Biochemist: The target is a GAF domain-containing protein from Paenibacillus.

Target sequence: MNNKSAFQLELDEARAQCGYDFMGLAMVQPAEYHYVIRWVYVSGNRNERYRRIVLRSGKGIAGIVFKTGKPLLIPSMEQYAEADSLFNYPIVQSEQLRSVVAVPIWREGRVEGVLLGAYRDDRCVTEMMLQQLIRQAQDGFQNIHGIEEVSP

Starting minibinder: SKLSKKTYDIIDPFFDSLAKRLEKKHPGIDGIILDVNEPEYSDAASLDLYVLINGEIKFFSKEFNKKSDPNSYSFFQKIFDEFFKEVLQ

A model of the two together, with the target as the first chain:
Amino acid sequence: MNNKSAFQLELDEARAQCGYDFMGLAMVQPAEYHYVIRWVYVSGNRNERYRRIVLRSGKGIAGIVFKTGKPLLIPSMEQYAEADSLFNYPIVQSEQLRSVVAVPIWREGRVEGVLLGAYRDDRCVTEMMLQQLIRQAQDGFQNIHGIEEVSP
Amino acid sequence: SKLSKKTYDIIDPFFDSLAKRLEKKHPGIDGIILDVNEPEYSDAASLDLYVLINGEIKFFSKEFNKKSDPNSYSFFQKIFDEFFKEVLQ
């Protein structure tokens, strides 16, 4: 049976305390010539489609945050979604997210992950929520170094 | 009917392996998404693979029967080997 990791528990607690409809923790994983970004832990997800998304730097919300090393605050996806494509915002489409904040997790001068919080209703993420998420990324999710996926 | 968790437990590791193999062979790949399409009122399902290559989306699809194939390791191994070959063509 699956063991719930400390990161999953930490993500679940953060979601409950902050009141997000969905939270995700993406991790940067090495590949032959570059890094790929994958959603490894999610909380409040409606489906398991996140498991089947693999993105390079600059693709999707997680890829953009990894590439820039900077937070991304999108109070309304509707105002942002003029030119939707499958690879621009796959987590947003799969989880029906309407308001999104995402921040890089910096460790030893590198982005090792991306932490995302989101609403599905008419609430909008704010600058204050962004600052709170930055603090969670700084203070939490310790030892986030790459995780190898285990085959069943 | 719906595919079981056991079927997804077979599909997901094959997808992970396919993604790693493709990234190794094709440096122009910027994203890979697999959609498992299981229409409610059909025994047919499909694996729909989307690959972003040099800014263009390529689409590949393999149908299977929800009731006769879903727990066959060798069946899904064949499908994912075919995806690998087709993407590299």
């Amino acid at each position: 049976m699956n063991n719930k990791s400390a990161f999953q528990l930490e993500l679940d607690e953060a979601r409950a305390q902050c009141g997000y409809d969905f939270m995700g923790l993406a991790m940067v994983q090495p590949a032959e010539y570059h890094y790929v970004i994958r959603w490894v832990y999610v909380s409040g997800n409606r489906n398991e489609r996140y498991r089947r998304i693999v993105l390079r730097s600059g693709k999707g919300i997680a890829g953009i945050v990894f590439k820039t090393g900077k937070p991304l605050l999108i109070p309304s996806m509707e105002q942002y979604a003029e030119a939707d494509s499958l690879f621009n915002y796959p987590i947003v489409q799969s989880e029906q997210l309407r308001s999104v904040v995402a921040v890089p997790i910096w460790r030893e001068g590198r982005v090792e992950g991306v932490l995302l919080g989101a609403y599905r209703d008419d609430r909008c993420v704010t600058e204050m929520m962004l600052q709170q998420l930055i603090r969670q990324a700084q203070d939490g999710f310790q030892n986030i170094h790459g995780i190898e996926e285990v085959s069943p | 009917s719906k595919l079981s968790k056991k079927t997804y437990d077979i599909i997901d590791p094959f997808f992970d392996s396919l993604a790693k193999r493709l990234e190794k062979k094709h440096p122009g790949i910027d994203g890979i998404i697999l959609d498992v399409n299981e229409p409610e009122y059909s025994d047919a399902a499909s694996l729909d693979l989307y690959v972003l290559i040099n800014g263009e989306i390529k689409f590949f699809s393999k149908e299977f029967n929800k009731k006769s194939d879903p727990n066959s390791y060798s069946f899904f191994q064949k499908i994912f080997d075919e995806f690998f070959k087709e993407v590299l063509q």

Structural biologist: All structures and rankings here are computed predictions, not laboratory measurements.

Biochemist: How do the binder substitutions E23D and D30K fare?

Structural biologist: The design ranks far worse, with no reliable pose. Glu23 originally rests against target Val36, while Asp30 forms a salt bridge with target Arg56 and touches Lys59. Lysine may be repelled by those positive neighbours, though shortening residue 23 could also matter.

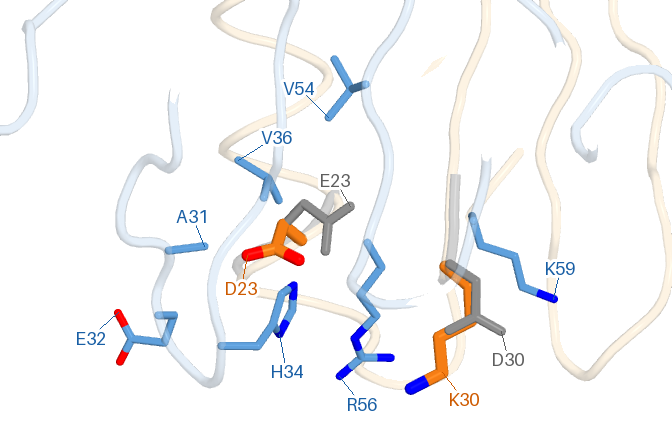
D30K and E23D are overlaid on the parent pose near target Val36, Arg56 and Lys59, with old side chains gray, new ones orange and target residues blue. Dashes in these pictures mark polar contacts in a single prediction; only those that persist from model to model count as bonds in the text.

Biochemist: What about I57T?

Structural biologist: It ranks better and becomes the parent sequence. On the binder's third strand, threonine contacts target Phe87 just as isoleucine does, despite being smaller and more polar. Elsewhere, binder Glu23 loses its packing against target Val36. Neither observation explains the gain.

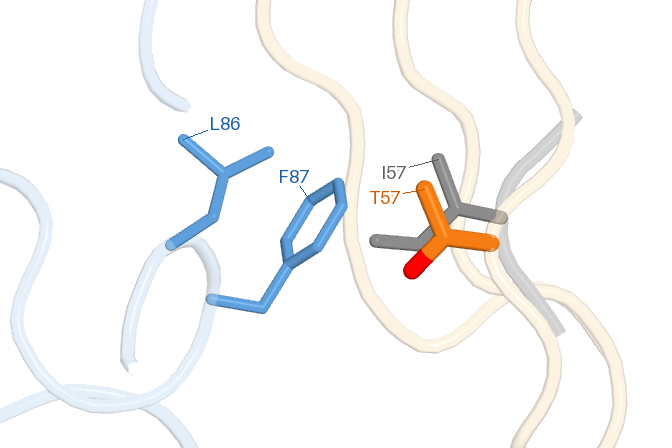
I57T is shown beside target Leu86 and Phe87.

Biochemist: And D16N, D30N and G31N together?

Structural biologist: Far worse, and the binder cannot be placed confidently. In the parent, Asp16 pairs with target Arg38, Asp30 sits by target Arg56 and Lys59, and Gly31 grazes target Val54, Leu55 and Phe87. Removing two negative charges could be costly, as could crowding the glycine's position.

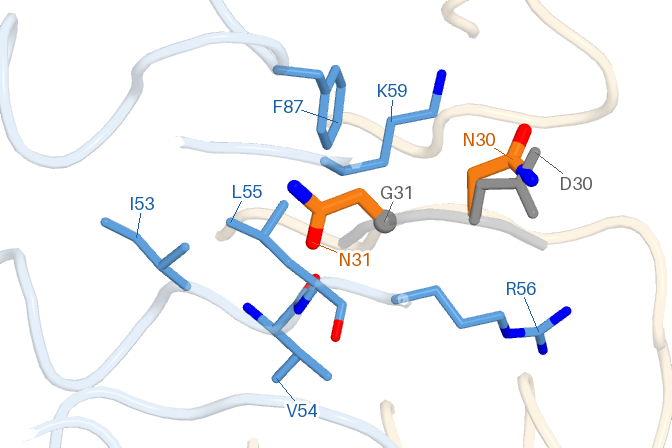
D30N and G31N are overlaid on the parent pose near target Val54, Leu55, Arg56, Lys59 and Phe87.

Biochemist: What happens with E23L, D35N and L52N?

Structural biologist: This design ranks better, so all three carry forward. Leu23, on the first helix, packs against target His34 and Val36, where glutamate makes only glancing contacts. Asn35 gives up a salt bridge to target Arg49, and Asn52 keeps target Phe87 but loses Lys59. The new hydrophobic packing may outweigh those losses, but no substitution is isolated.

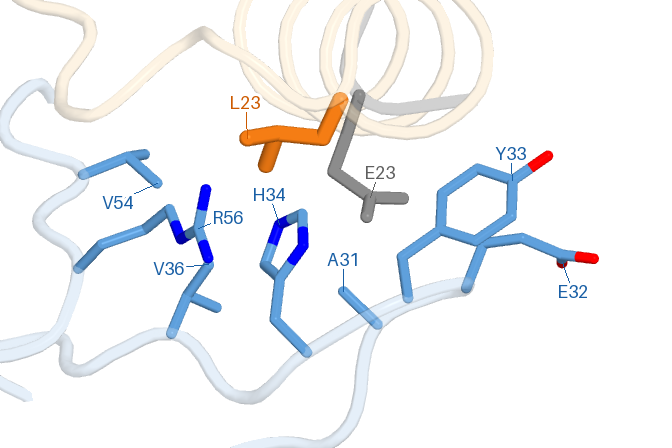
E23L is shown near target Tyr33, His34 and Val36.

Biochemist: How does A19V with D30E compare?

Structural biologist: It ranks better and is the new parent sequence. Valine on the first helix sits against target Val54, which alanine only brushes. On the first strand, Glu30 keeps the backbone hydrogen bond to target Arg56 and adds a salt bridge with Lys59. Fuller packing and the longer acid's reach could both contribute.

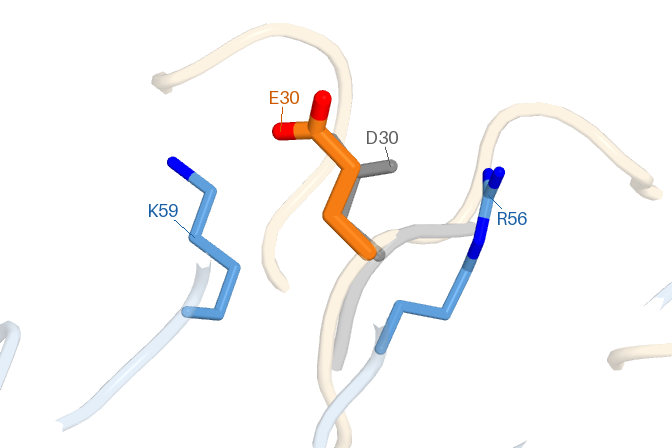
D30E is shown with target Arg56 and Lys59.

Biochemist: What do F15H and V19A do?

Structural biologist: They rank far worse, leaving no trustworthy pose. The parent's Phe15 lies against target Arg52 and Val54, and its Val19 also covers Val54. A smaller, more polar ring and a shorter side chain probably strip hydrophobic cover from that patch.

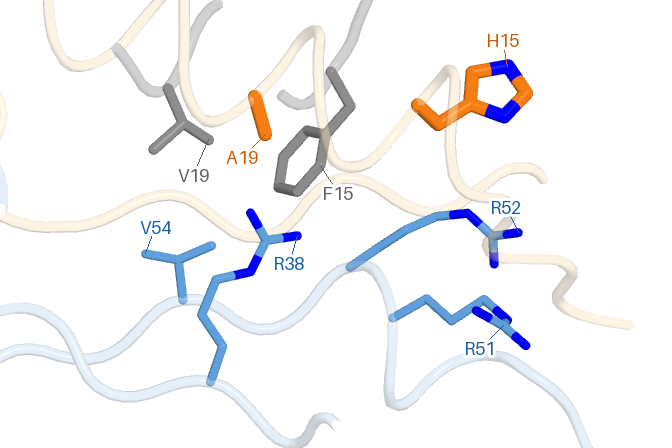
F15H and V19A are overlaid on the parent pose near target Arg38, Arg51, Arg52 and Val54.

Biochemist: And D12E alone?

Structural biologist: That ranks worse. Asp12, on the first helix, forms a salt bridge with target Arg52, whereas glutamate leans on Arg51 instead. Binder Leu34 gains a backbone hydrogen bond to target Arg52, but binder Ile29 loses one to target Arg56. The charge is unchanged, so side-chain length seems to matter here.

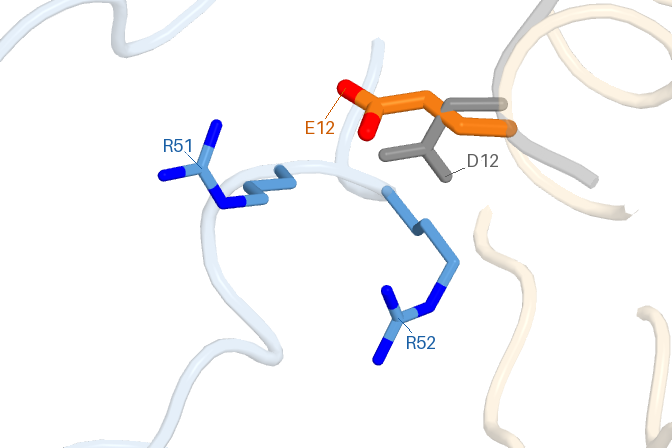
D12E is shown with target Arg51 and Arg52.

Biochemist: Where do F15Y and L34A land?

Structural biologist: Far below the parent, without a dependable pose. Binder Phe15 and Leu34 both pack against target Arg52, and Leu34 also pairs with its backbone. Alanine could keep that pairing but offers less surface, while tyrosine's hydroxyl may fit poorly. Either could be responsible.

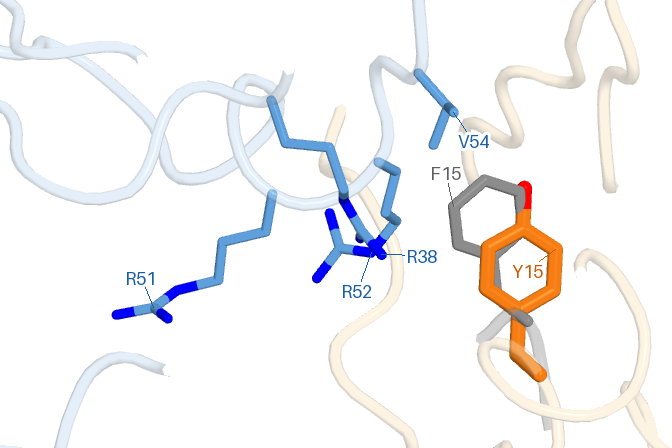
F15Y is overlaid on the parent pose near target Arg38, Arg51, Arg52 and Val54.

Biochemist: What about K6E, Y41K and K66M?

Structural biologist: The ranking is essentially unchanged, and the parent sequence stays. Position 6 is on the binder's first helix and the others are in loops. None makes lasting contact with the target before or after, which probably explains the indifference.

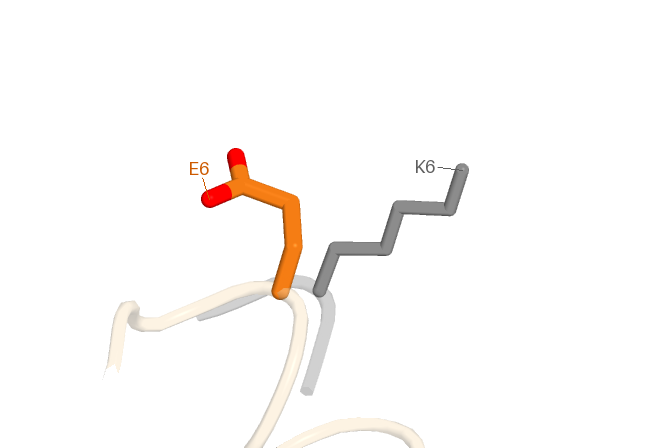
K6E is shown, with no target residue close enough to draw.

Biochemist: And Y41K by itself?

Structural biologist: It ranks level with the parent and is not kept. Neither tyrosine nor lysine in this loop steadily engages the target.

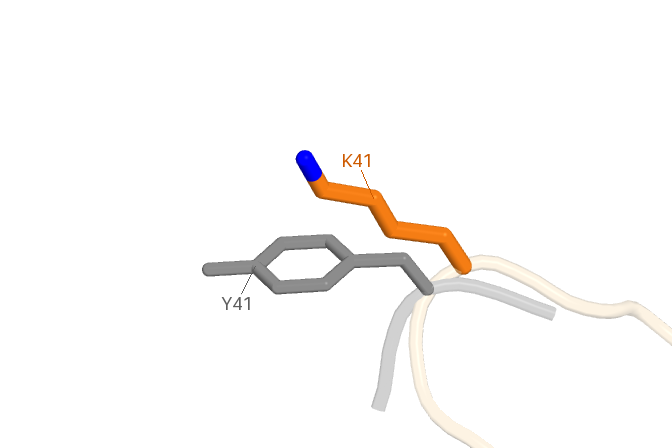
Y41K is shown, with no target residue within drawing range.

Biochemist: How about D12E, E30R and L34F?

Structural biologist: The design ranks far worse, and its pose shifts. Glu12 forms its salt bridge with target Arg51 rather than Arg52. Arg30 gains a hydrogen bond to the backbone of target Ser57 but loses the Lys59 salt bridge. Phe34 keeps hold of target Arg52, adding a hydrogen bond, while binder Tyr8 and Val36 come away from it. D12E is unfavorable alone, and a positive residue 30 plausibly compounds the damage.

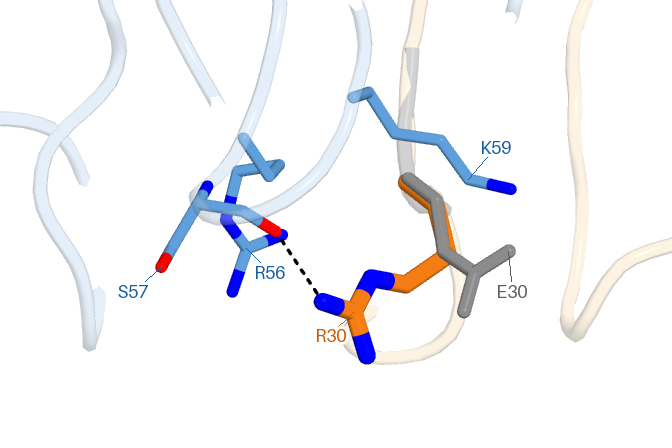
E30R is shown with target Arg56, Ser57 and Lys59.

Biochemist: What comes of V19L, K24I and P27H?

Structural biologist: They rank worse. Leu19 still meets target Val54, but Ile24 only skims target Glu32, against which lysine packs. In the following loop, His27 touches target Tyr33 and loses proline's backbone hydrogen bond to target Arg56. Proline's rigidity and lysine's charge beside an acid may both be useful.

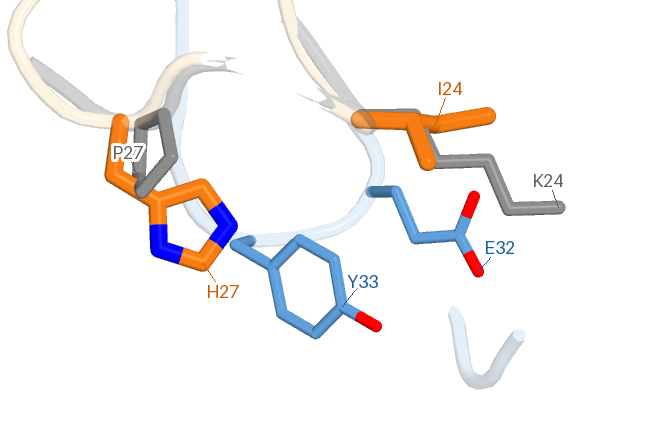
P27H and K24I are shown near target Glu32 and Tyr33.

Biochemist: And V19A, E30D and E40P?

Structural biologist: This combination ranks worse too. Ala19 scarcely reaches target Val54, and Asp30 trades the salt bridge with target Lys59 for one with Arg56. Loop position 40 has no stable target contact either way. Undoing the earlier favorable pair is the likely cause, though proline could affect the fold.

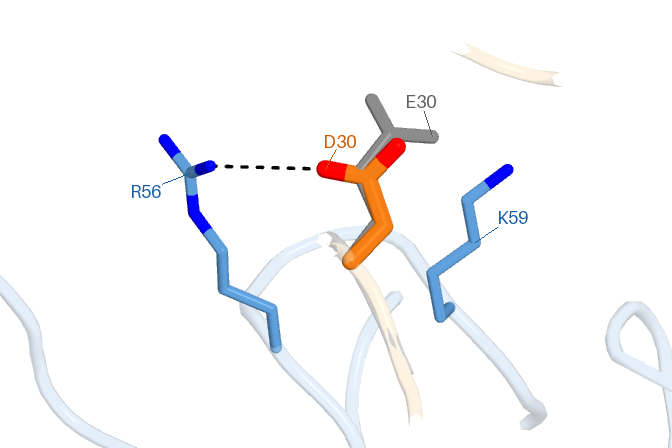
E30D is shown with target Arg56 and Lys59.

Biochemist: How do D16R and L23F do?

Structural biologist: They rank far worse, with the binder repositioned. Arg16 loses the salt bridge to target Arg38, which may now repel it. Leu23 only lightly touches the region around target His34 in this parent, and Phe23 contacts target Ser151 instead. Binder Lys24, Ile29 and Val36 also lose contacts. Charge reversal and added bulk are both plausible causes.

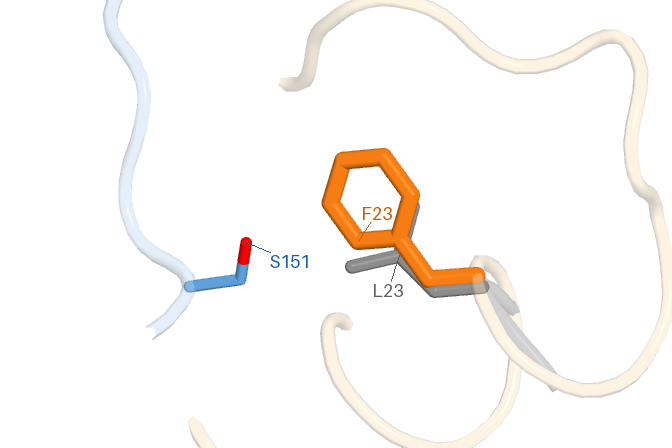
L23F is shown near target Ser151, with the parent binder laid onto the new pose.

Biochemist: What about D12W, P27L and I32L?

Structural biologist: The design ranks far worse and has no credible pose. In the parent, Asp12 pairs with target Arg52, while Pro27 and Ile32 make backbone hydrogen bonds to target Arg56 and Val54 respectively. Tryptophan cannot form the salt bridge, and the leucines may alter the loop and strand, but their effects cannot be separated.

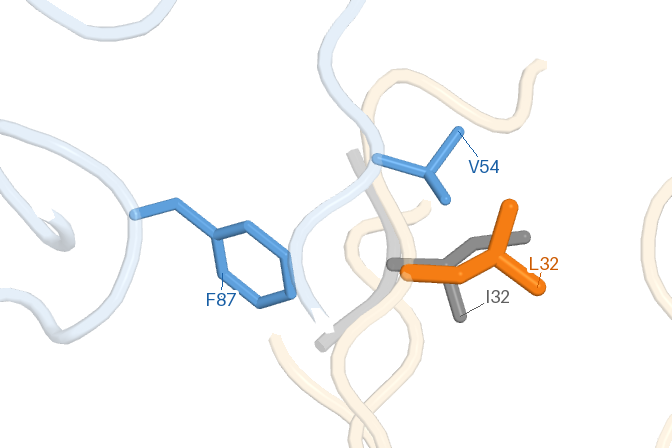
I32L is shown near target Val54 and Phe87.

Biochemist: Which design is best overall?

Structural biologist: The one carrying A19V, E23L, D30E, D35N, L52N and I57T. It ranks far better than the start, with a confidently predicted interface.

Final sequence: SKLSKKTYDIIDPFFDSLVKRLLKKHPGIEGIILNVNEPEYSDAASLDLYVNINGETKFFSKEFNKKSDPNSYSFFQKIFDEFFKEVLQ

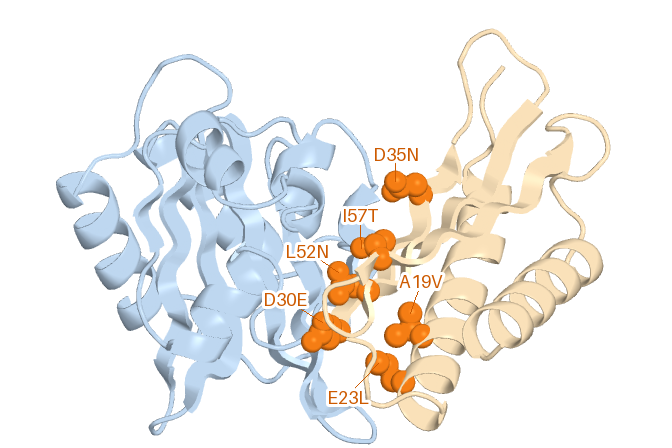
The final complex shows the target in pale blue, the binder in pale orange and the substituted side chains as orange spheres.

Biochemist: So what does this target want from a binder?

Structural biologist: The predictions favor a strand that pairs with the target's backbone, using binder residues 30, 32 and 34 against target Arg56, Val54 and Arg52. The preceding loop, with Pro27 and Ile29, adds hydrogen bonds to Arg56.

They also favor acids facing the target's positive residues: a short Asp12 for Arg52, Asp16 for Arg38 and Glu30 for Lys59. The binder's Lys24 lies against target Glu32.

Hydrophobic packing completes the modelled interface. Binder Phe15 and Val19 cover target Val54, while binder Tyr8, Phe15, Leu34 and Val36 surround target Arg52. Binder Ile33 meets target Ile53 and Pro90, and binder Tyr50 and Thr57 meet target Phe87, with threonine preferred over isoleucine at 57.

The predictions argue against lengthening Asp12. More tentatively, since these substitutions come in groups, they disfavor neutral or positive residues at 16 and 30, and replacing Phe15, Val19, Pro27 or Leu34. The substitutions at 6, 41 and 66, away from the interface, offer no predicted gain.